# Reading the interface of a minibinder and an SRPBCC protein

The starting design is a 93-residue helical minibinder that sits against a helix and neighboring strands of its target, an SRPBCC family protein from an Actinomycetes bacterium.

Target: MTEPGSTREARTHIEASPETVYAMVSDLPRMGEWSPENRGGEWLDGATGPAVGAKFKGHNKRKGGWSTKVTVTAAEPGKELAFETGKGETRWRYRFEPSGGGVDVVESFEIVKVPGAIARSLTKVATGVPWEGREDDMQAGMEETLRRLKSAAEAGG

Starting design: MTFEEEMDEMIDYLPFFTDEVTREALRNLERETPDRRNLAEYRIVFEEFLRIREERRAALAAGGGDPEFVEEYIDDDELVESVKEAVRRKLFR

Here is the predicted structure of the unmutated complex.
Amino acid sequence: MTEPGSTREARTHIEASPETVYAMVSDLPRMGEWSPENRGGEWLDGATGPAVGAKFKGHNKRKGGWSTKVTVTAAEPGKELAFETGKGETRWRYRFEPSGGGVDVVESFEIVKVPGAIARSLTKVATGVPWEGREDDMQAGMEETLRRLKSAAEAGG
Amino acid sequence: MTFEEEMDEMIDYLPFFTDEVTREALRNLERETPDRRNLAEYRIVFEEFLRIREERRAALAAGGGDPEFVEEYIDDDELVESVKEAVRRKLFR
């Protein structure tokens, strides 16, 4: 069973500058180009890009549809992008580490709060995955996201 | 998790799911856990949420809002507060 404080990460090496890959990832409306579940979304409350405090509403689809609202908590070009869902239930982070003329990208999440039974039922319907398997499902999603991101960035971003 | 905490969680989370996901989740809870404590109360919460979201969706459309943009994911604070108020009237006095 997933517990508070549970973390997972995925990593890849990309033959592109840290700044280029950061610009791709931090343009959250484009996330649908590489995420298997997020289809993009829109910045909220007058925000136009990734800045600490900016809010973004993502639209997701698996078996069913749902949205998430996130708040950007770090936005350092070429170094770090971080954001958290709603009331801090899940924290997401991308780190960008220069490496051999390219960049090592590390995507991670932390489960800060485990949802109750009702929220788990809603999430199960939406994702098609019982909560007990959702952490592994998200891990696979991160691995696919990084694979697609690598392909896109190396093809000219 | 107490009933009141679960109710608060429900009302906070329901706006983020489509009506279809919400209806199916309720059906699953009733089918898979028919003896769940407070299940009838949880049905009331789901049903009030769906009713109020539809009324709000209709009101926003009449006010000249963008129906495509608003229709599926109405999740504003007014919806949440209206649902909490309606649920309190039916379940808590």

Binder residues M10, Y13, L14, F17, V21 and A25 cover the target helix running through I118, L122 and A126. The binder's F16 and T18 form backbone hydrogen bonds with target S67 and G65, while its D75 pairs with target K57 and K69.

All structures and binding effects here are computed, and none has been tested experimentally. Each design alters the best binder so far and is compared with it; only improvements carry forward.

## The target helix and its surroundings

Binder E9 touches target P115 and hydrogen-bonds to G116, while D75 holds its lysine pair. Is predicted binding tighter or looser after E9N/D75E?

Result: Neither, really. N9 has no steady partner, and E75 keeps the target K57 salt bridge but trades K69 for a hydrogen bond to S67. The lost contacts appear replaceable.

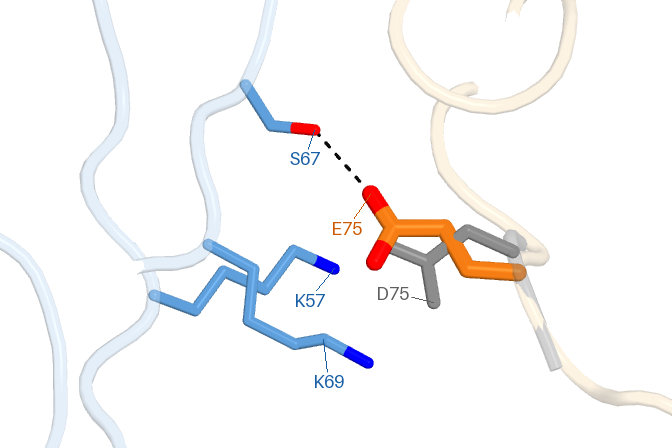
D75E with target K57, S67 and K69, showing the old side chain in gray, the new in orange and target residues in blue. Dashes in these pictures mark polar contacts in a single prediction; some don't hold up in repeat predictions, and the text doesn't count them.

Binder F17 nestles among target W66, L122, T123 and A126; E32 grazes target K124. What is your verdict on F17Y/E32Y: tighter, looser or the same?

Result: Looser, by prediction. Y17 hydrogen-bonds to target T123 and Y32 reaches target S121, K124 and V125, but binder A25 and L29 lose helix contacts. A hydroxyl may suit this largely nonpolar pocket poorly, though either tyrosine could be responsible.

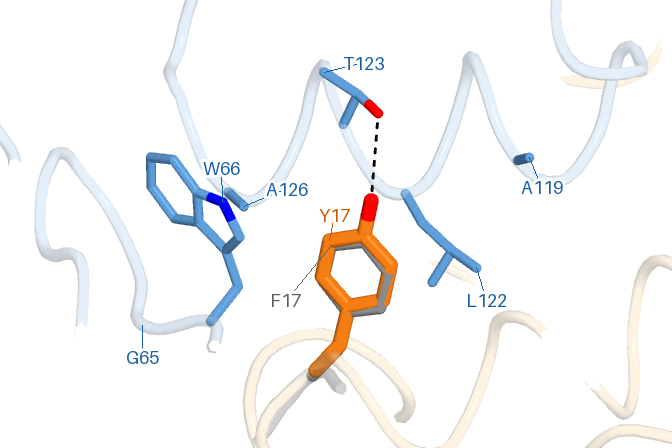
F17Y among target W66, L122, T123 and A126.

Binder E24 forms a salt bridge with target K63 and touches V125; R36 skims target A117. Does E24Q/R36P weaken or strengthen the modeled association?

Result: It does neither. Q24 retains only target V125 and P36 has no lasting contact, suggesting that the salt bridge contributes little.

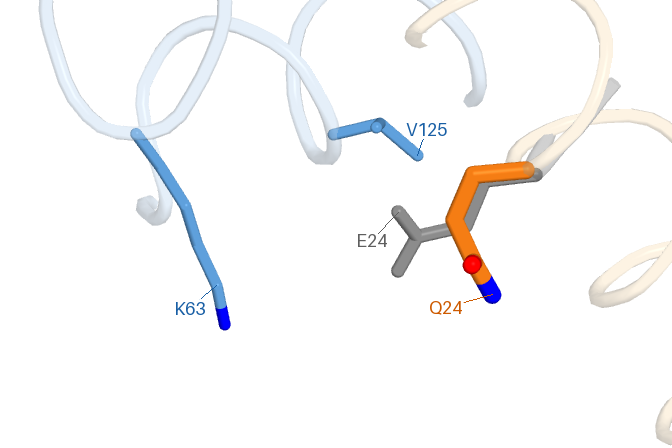
E24Q beside target K63 and V125.

Binder M10 and L14 rest on target I118 and L122, respectively. Suppose we introduce M10K/L14N: would this become a poorer binder?

Result: Yes, a poorer one is predicted. K10 scarcely reaches target I118, while N14 turns to target G86 and K69, hydrogen-bonding to the latter's backbone. The polar replacements probably sacrifice hydrophobic cover on the helix.

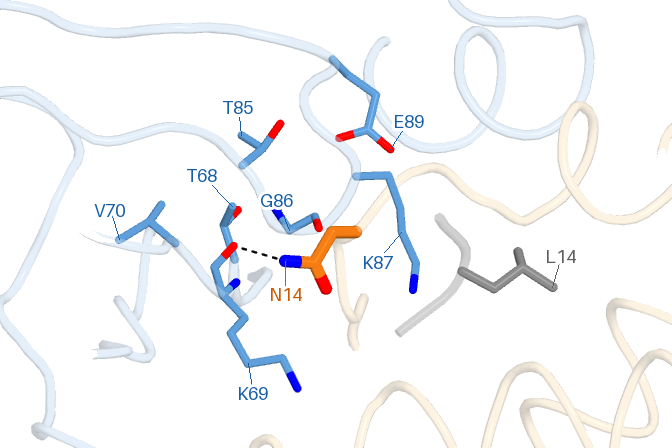
L14N near target K69 and G86, with the old binder overlaid on the new pose.

Binder M1 brushes target G116, and binder F69 has no regular partner. Should we expect tighter or looser binding after M1L/F69H?

Result: Predicted binding hardly moves. Neither new residue engages the target steadily, which probably explains why.

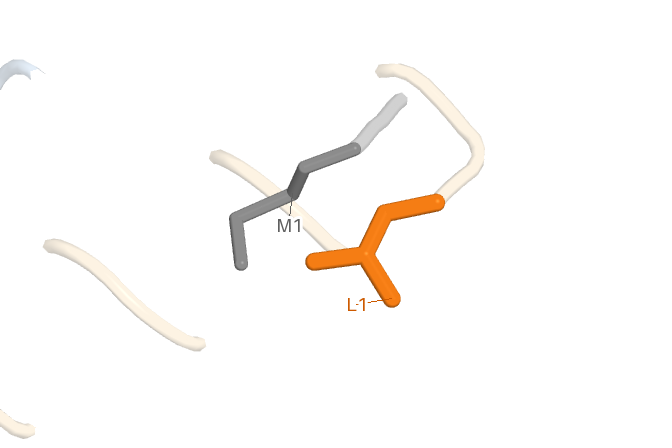
M1L, with the old binder overlaid on the new pose and no target residue near enough to draw.

## The first binder helix and adjoining loop

Binder L14 meets target L122, and F16 lies against target S67 and K69. How would you call L14Y/F16N: tighter, looser or unchanged?

Result: Looser in the model. Y14 touches target I118 and L122; N16 keeps the backbone bond to target S67 but loses the packing. That loss, or a hydroxyl beside the nonpolar helix, may be the cost.

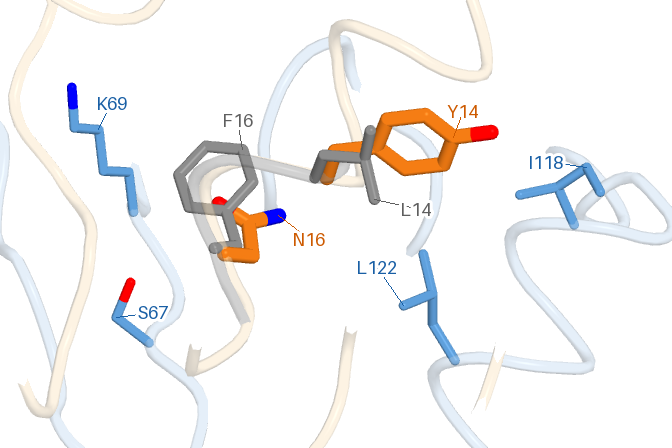
L14Y/F16N with target S67, K69, I118 and L122.

Target L122 contacts binder L14 and, marginally, T22. Does L14F/T22V weaken or strengthen the association?

Result: It strengthens the predicted association, giving the best design so far. F14 and V22 contact L122 much as their predecessors do. Elsewhere, binder Y13 gains a hydrogen bond to target E89, and F16 shifts its packing from target S67 to K87. A better nonpolar fit is plausible, but neither change can claim sole credit.

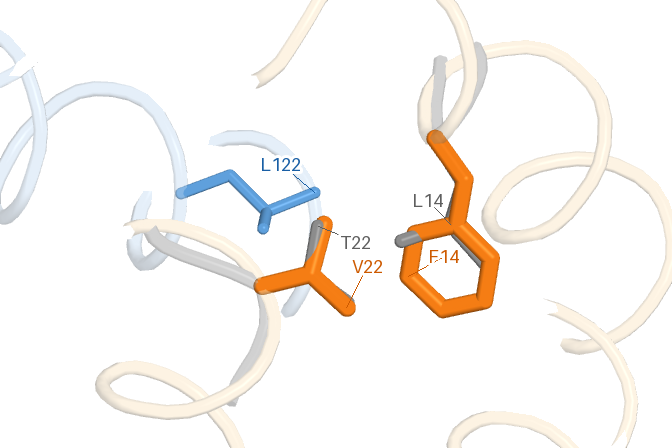
L14F/T22V beside target L122.

Binder Y13 now touches target K87, E89, P115 and A119, while F16 leans on K87. With Y13W/F16R, would binding become poorer?

Result: No, it is predicted to improve, making this the best design so far. W13 packs against target E89, P115 and A119. R16 preserves the backbone bond to target S67 and adds a salt bridge to E89. Charge pairing and the broader ring may both help.

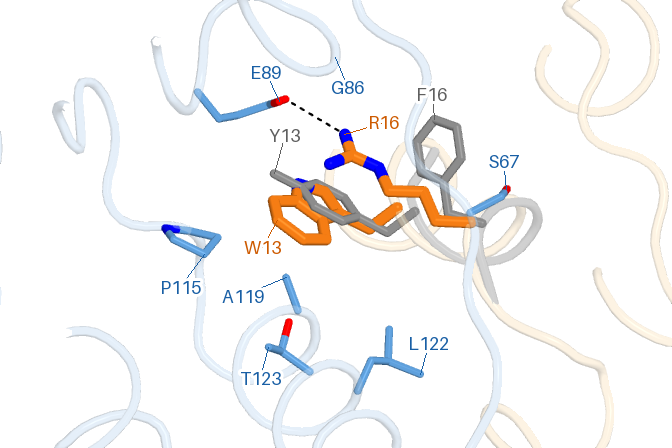
Y13W/F16R with target S67, E89, P115 and A119.

Binder E9 hydrogen-bonds to target G116, and F17 occupies the pocket by target W66 and L122. Tighter or looser after E9M/F17R?

Result: Far looser by prediction, with no reliable placement of the binder from which to read contacts. Burying arginine's charge in a hydrophobic pocket is the likely problem, although E9M may contribute.

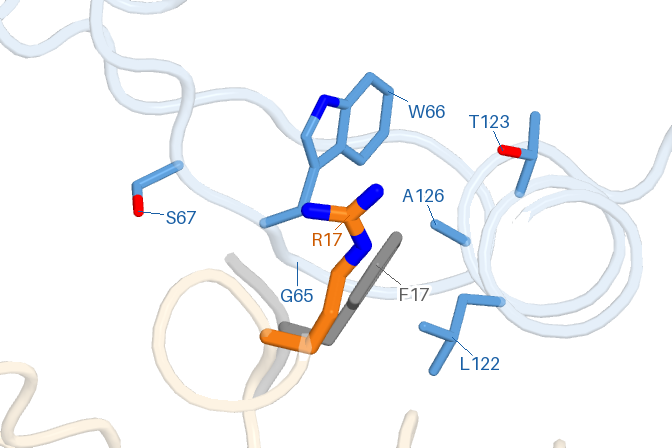
F17R with target W66, L122, T123 and A126.

Binder F14 sits on target L122, and E24 on target V125. Your verdict on F14L/E24Q: tighter, looser or the same?

Result: About the same, as modeled. Both contacts survive, so leucine seems as serviceable as phenylalanine here.

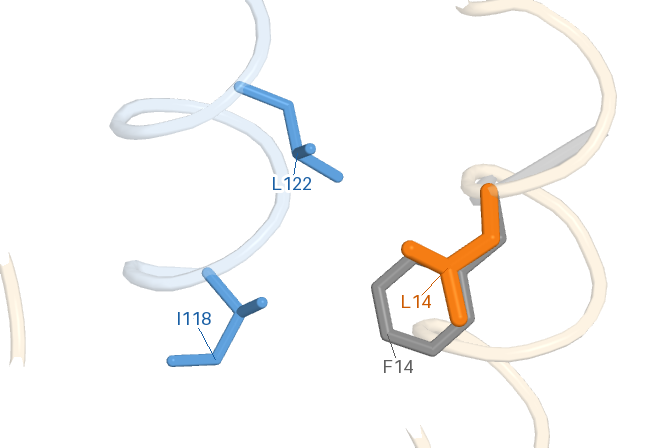
F14L beside target I118 and L122.

## The second binder helix and the strand-facing loop

Binder A25 touches target L122, while V45 lacks a steady partner. Does A25S/V45I weaken or strengthen the computed association?

Result: Neither. S25 keeps that contact and hydrogen-bonds to target S121; I45 remains unengaged. The new bond may merely repay the cost of displacing water.

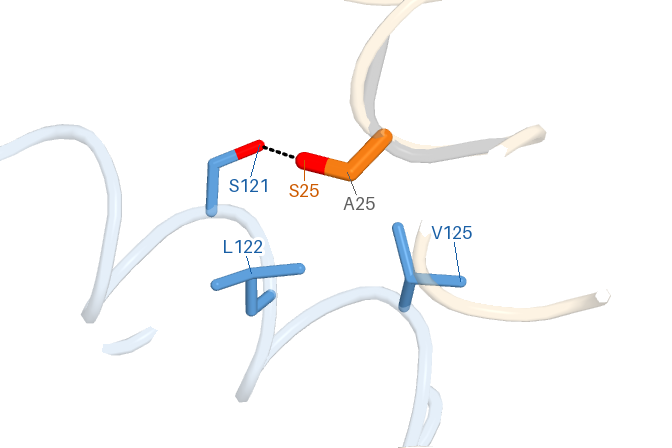
A25S with target S121, L122 and V125.

Binder F14 contacts target L122, while D75 bonds to target K57, S67 and K69. Suppose the design carries F14W/D75Q: would it bind more poorly?

Result: Yes, much more poorly, the model predicts. W14 reaches target I118 and L122, but Q75 only grazes the lysines. Binder F46 leaves target I118, and binder D12 approaches the like-charged target E89. Tryptophan's bulk may disturb the fit, perhaps compounded by removing the loop's charge.

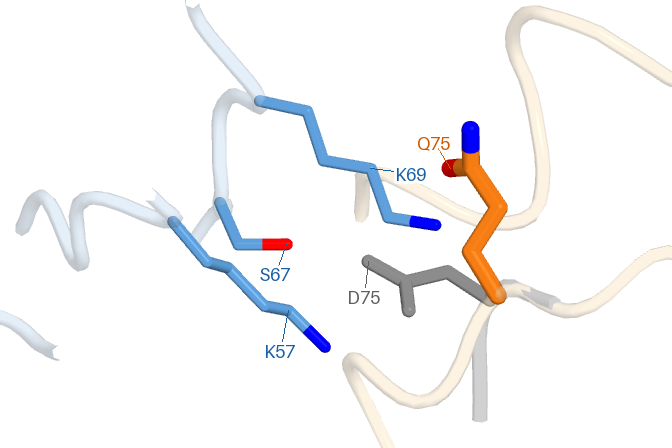
D75Q with target K57, S67 and K69.

Binder E24 rests on target V125, and Y73 on target S67. Is binding tighter or looser after E24D/Y73M?

Result: Neither, by prediction. D24 barely reaches V125, M73 disengages, and binder D75 loses its salt bridges. Losing those bridges therefore seems insufficient to explain the previous result.

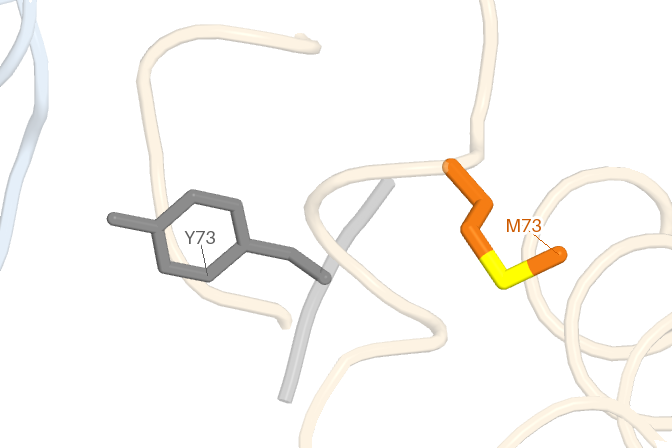
Y73M, with the old binder superposed on the new pose and no target residue within drawing range.

Binder M10 meets target I118, and A25 meets target L122. How do you judge M10W/A25L: tighter, looser or unchanged?

Result: Essentially unchanged in the model. W10 adds target L122 and L25 adds target S121 and V125, while binder E9, W13 and F46 each lose an existing contact. Gains and losses may cancel.

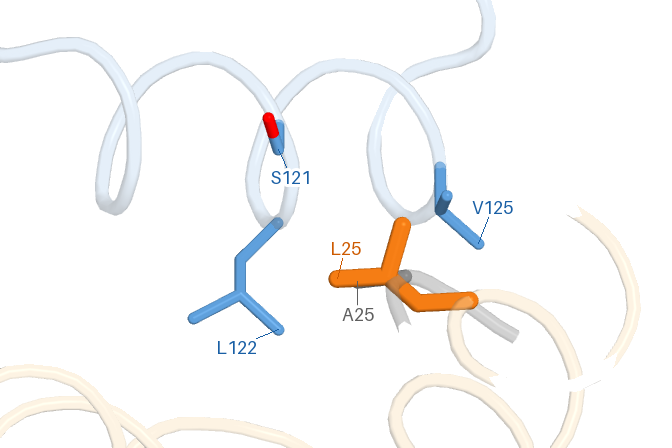
A25L against target S121, L122 and V125.

Binder N28 skims target V125, and Y73 touches target S67. Does N28D/Y73F weaken or strengthen the predicted association?

Result: It does neither. D28 stays marginal and F73 makes no lasting contact, suggesting that both positions are peripheral.

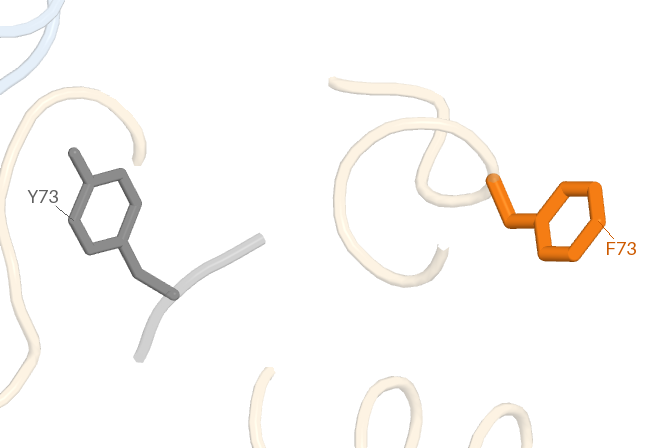
Y73F, with the old binder laid over the new pose and no target residue close enough to show.

Next to Y73 and its contact with target S67, binder I74 has no steady partner. Would Y73K/I74V make a poorer binder?

Result: No, it is predicted to be about as good. Neither replacement engages the target, and binder D75 again loses its salt bridges, perhaps cheaply because water competes for such charges.

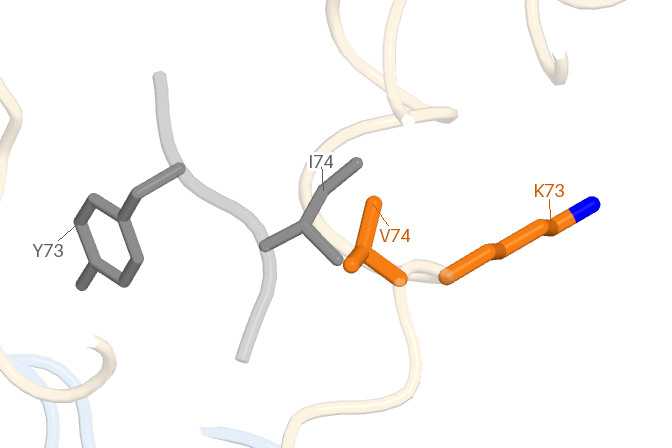
Y73K/I74V, with the old binder overlaid on the new pose and no target residue near enough to draw.

Binder R16 pairs with target E89, while V21 fits against target G64, V125 and A126. Tighter or looser after R16Y/V21T?

Result: Predicted binding is far looser. Y16 keeps the backbone bond to target S67 without the salt bridge, and T21 retains only target V125. Lost charge pairing and reduced nonpolar packing could both matter.

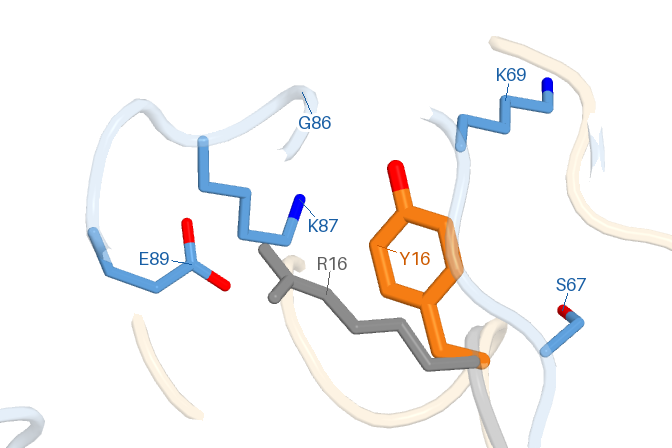
R16Y with target S67, K69, K87 and E89.

## The whole interface

The best design overall carries Y13W/L14F/F16R/T22V and is predicted to bind better than the start, with a confidently modeled interface.

Final design: MTFEEEMDEMIDWFPRFTDEVVREALRNLERETPDRRNLAEYRIVFEEFLRIREERRAALAAGGGDPEFVEEYIDDDELVESVKEAVRRKLFR

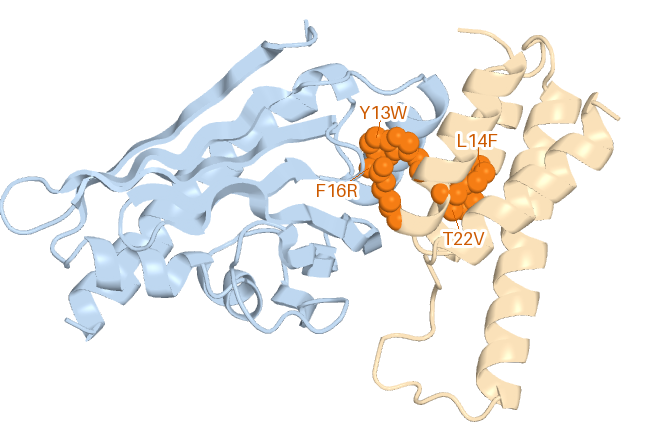
The final complex, with the target pale blue, the binder pale orange and side chains that differ from the start as orange spheres.

The predictions favor hydrophobic cover for the target helix: phenylalanine at binder position 17, valine at 21, leucine or phenylalanine at 14, and a nonpolar residue at 10. They also favor binder W13 together with R16 beside target E89, with the backbone at 16 and 18 paired to the target strand. Binder V22 accompanies a gain that its contacts do not explain. Because the changes come in pairs, these individual preferences remain inferences.

The modeled losses argue against polar or charged side chains at the hydrophobic positions, and against combining tryptophan at 14 with a neutral residue at 75. Binder positions 24, 25 and 73 tolerate variety, and an extra contact alone is no assurance of tighter predicted binding.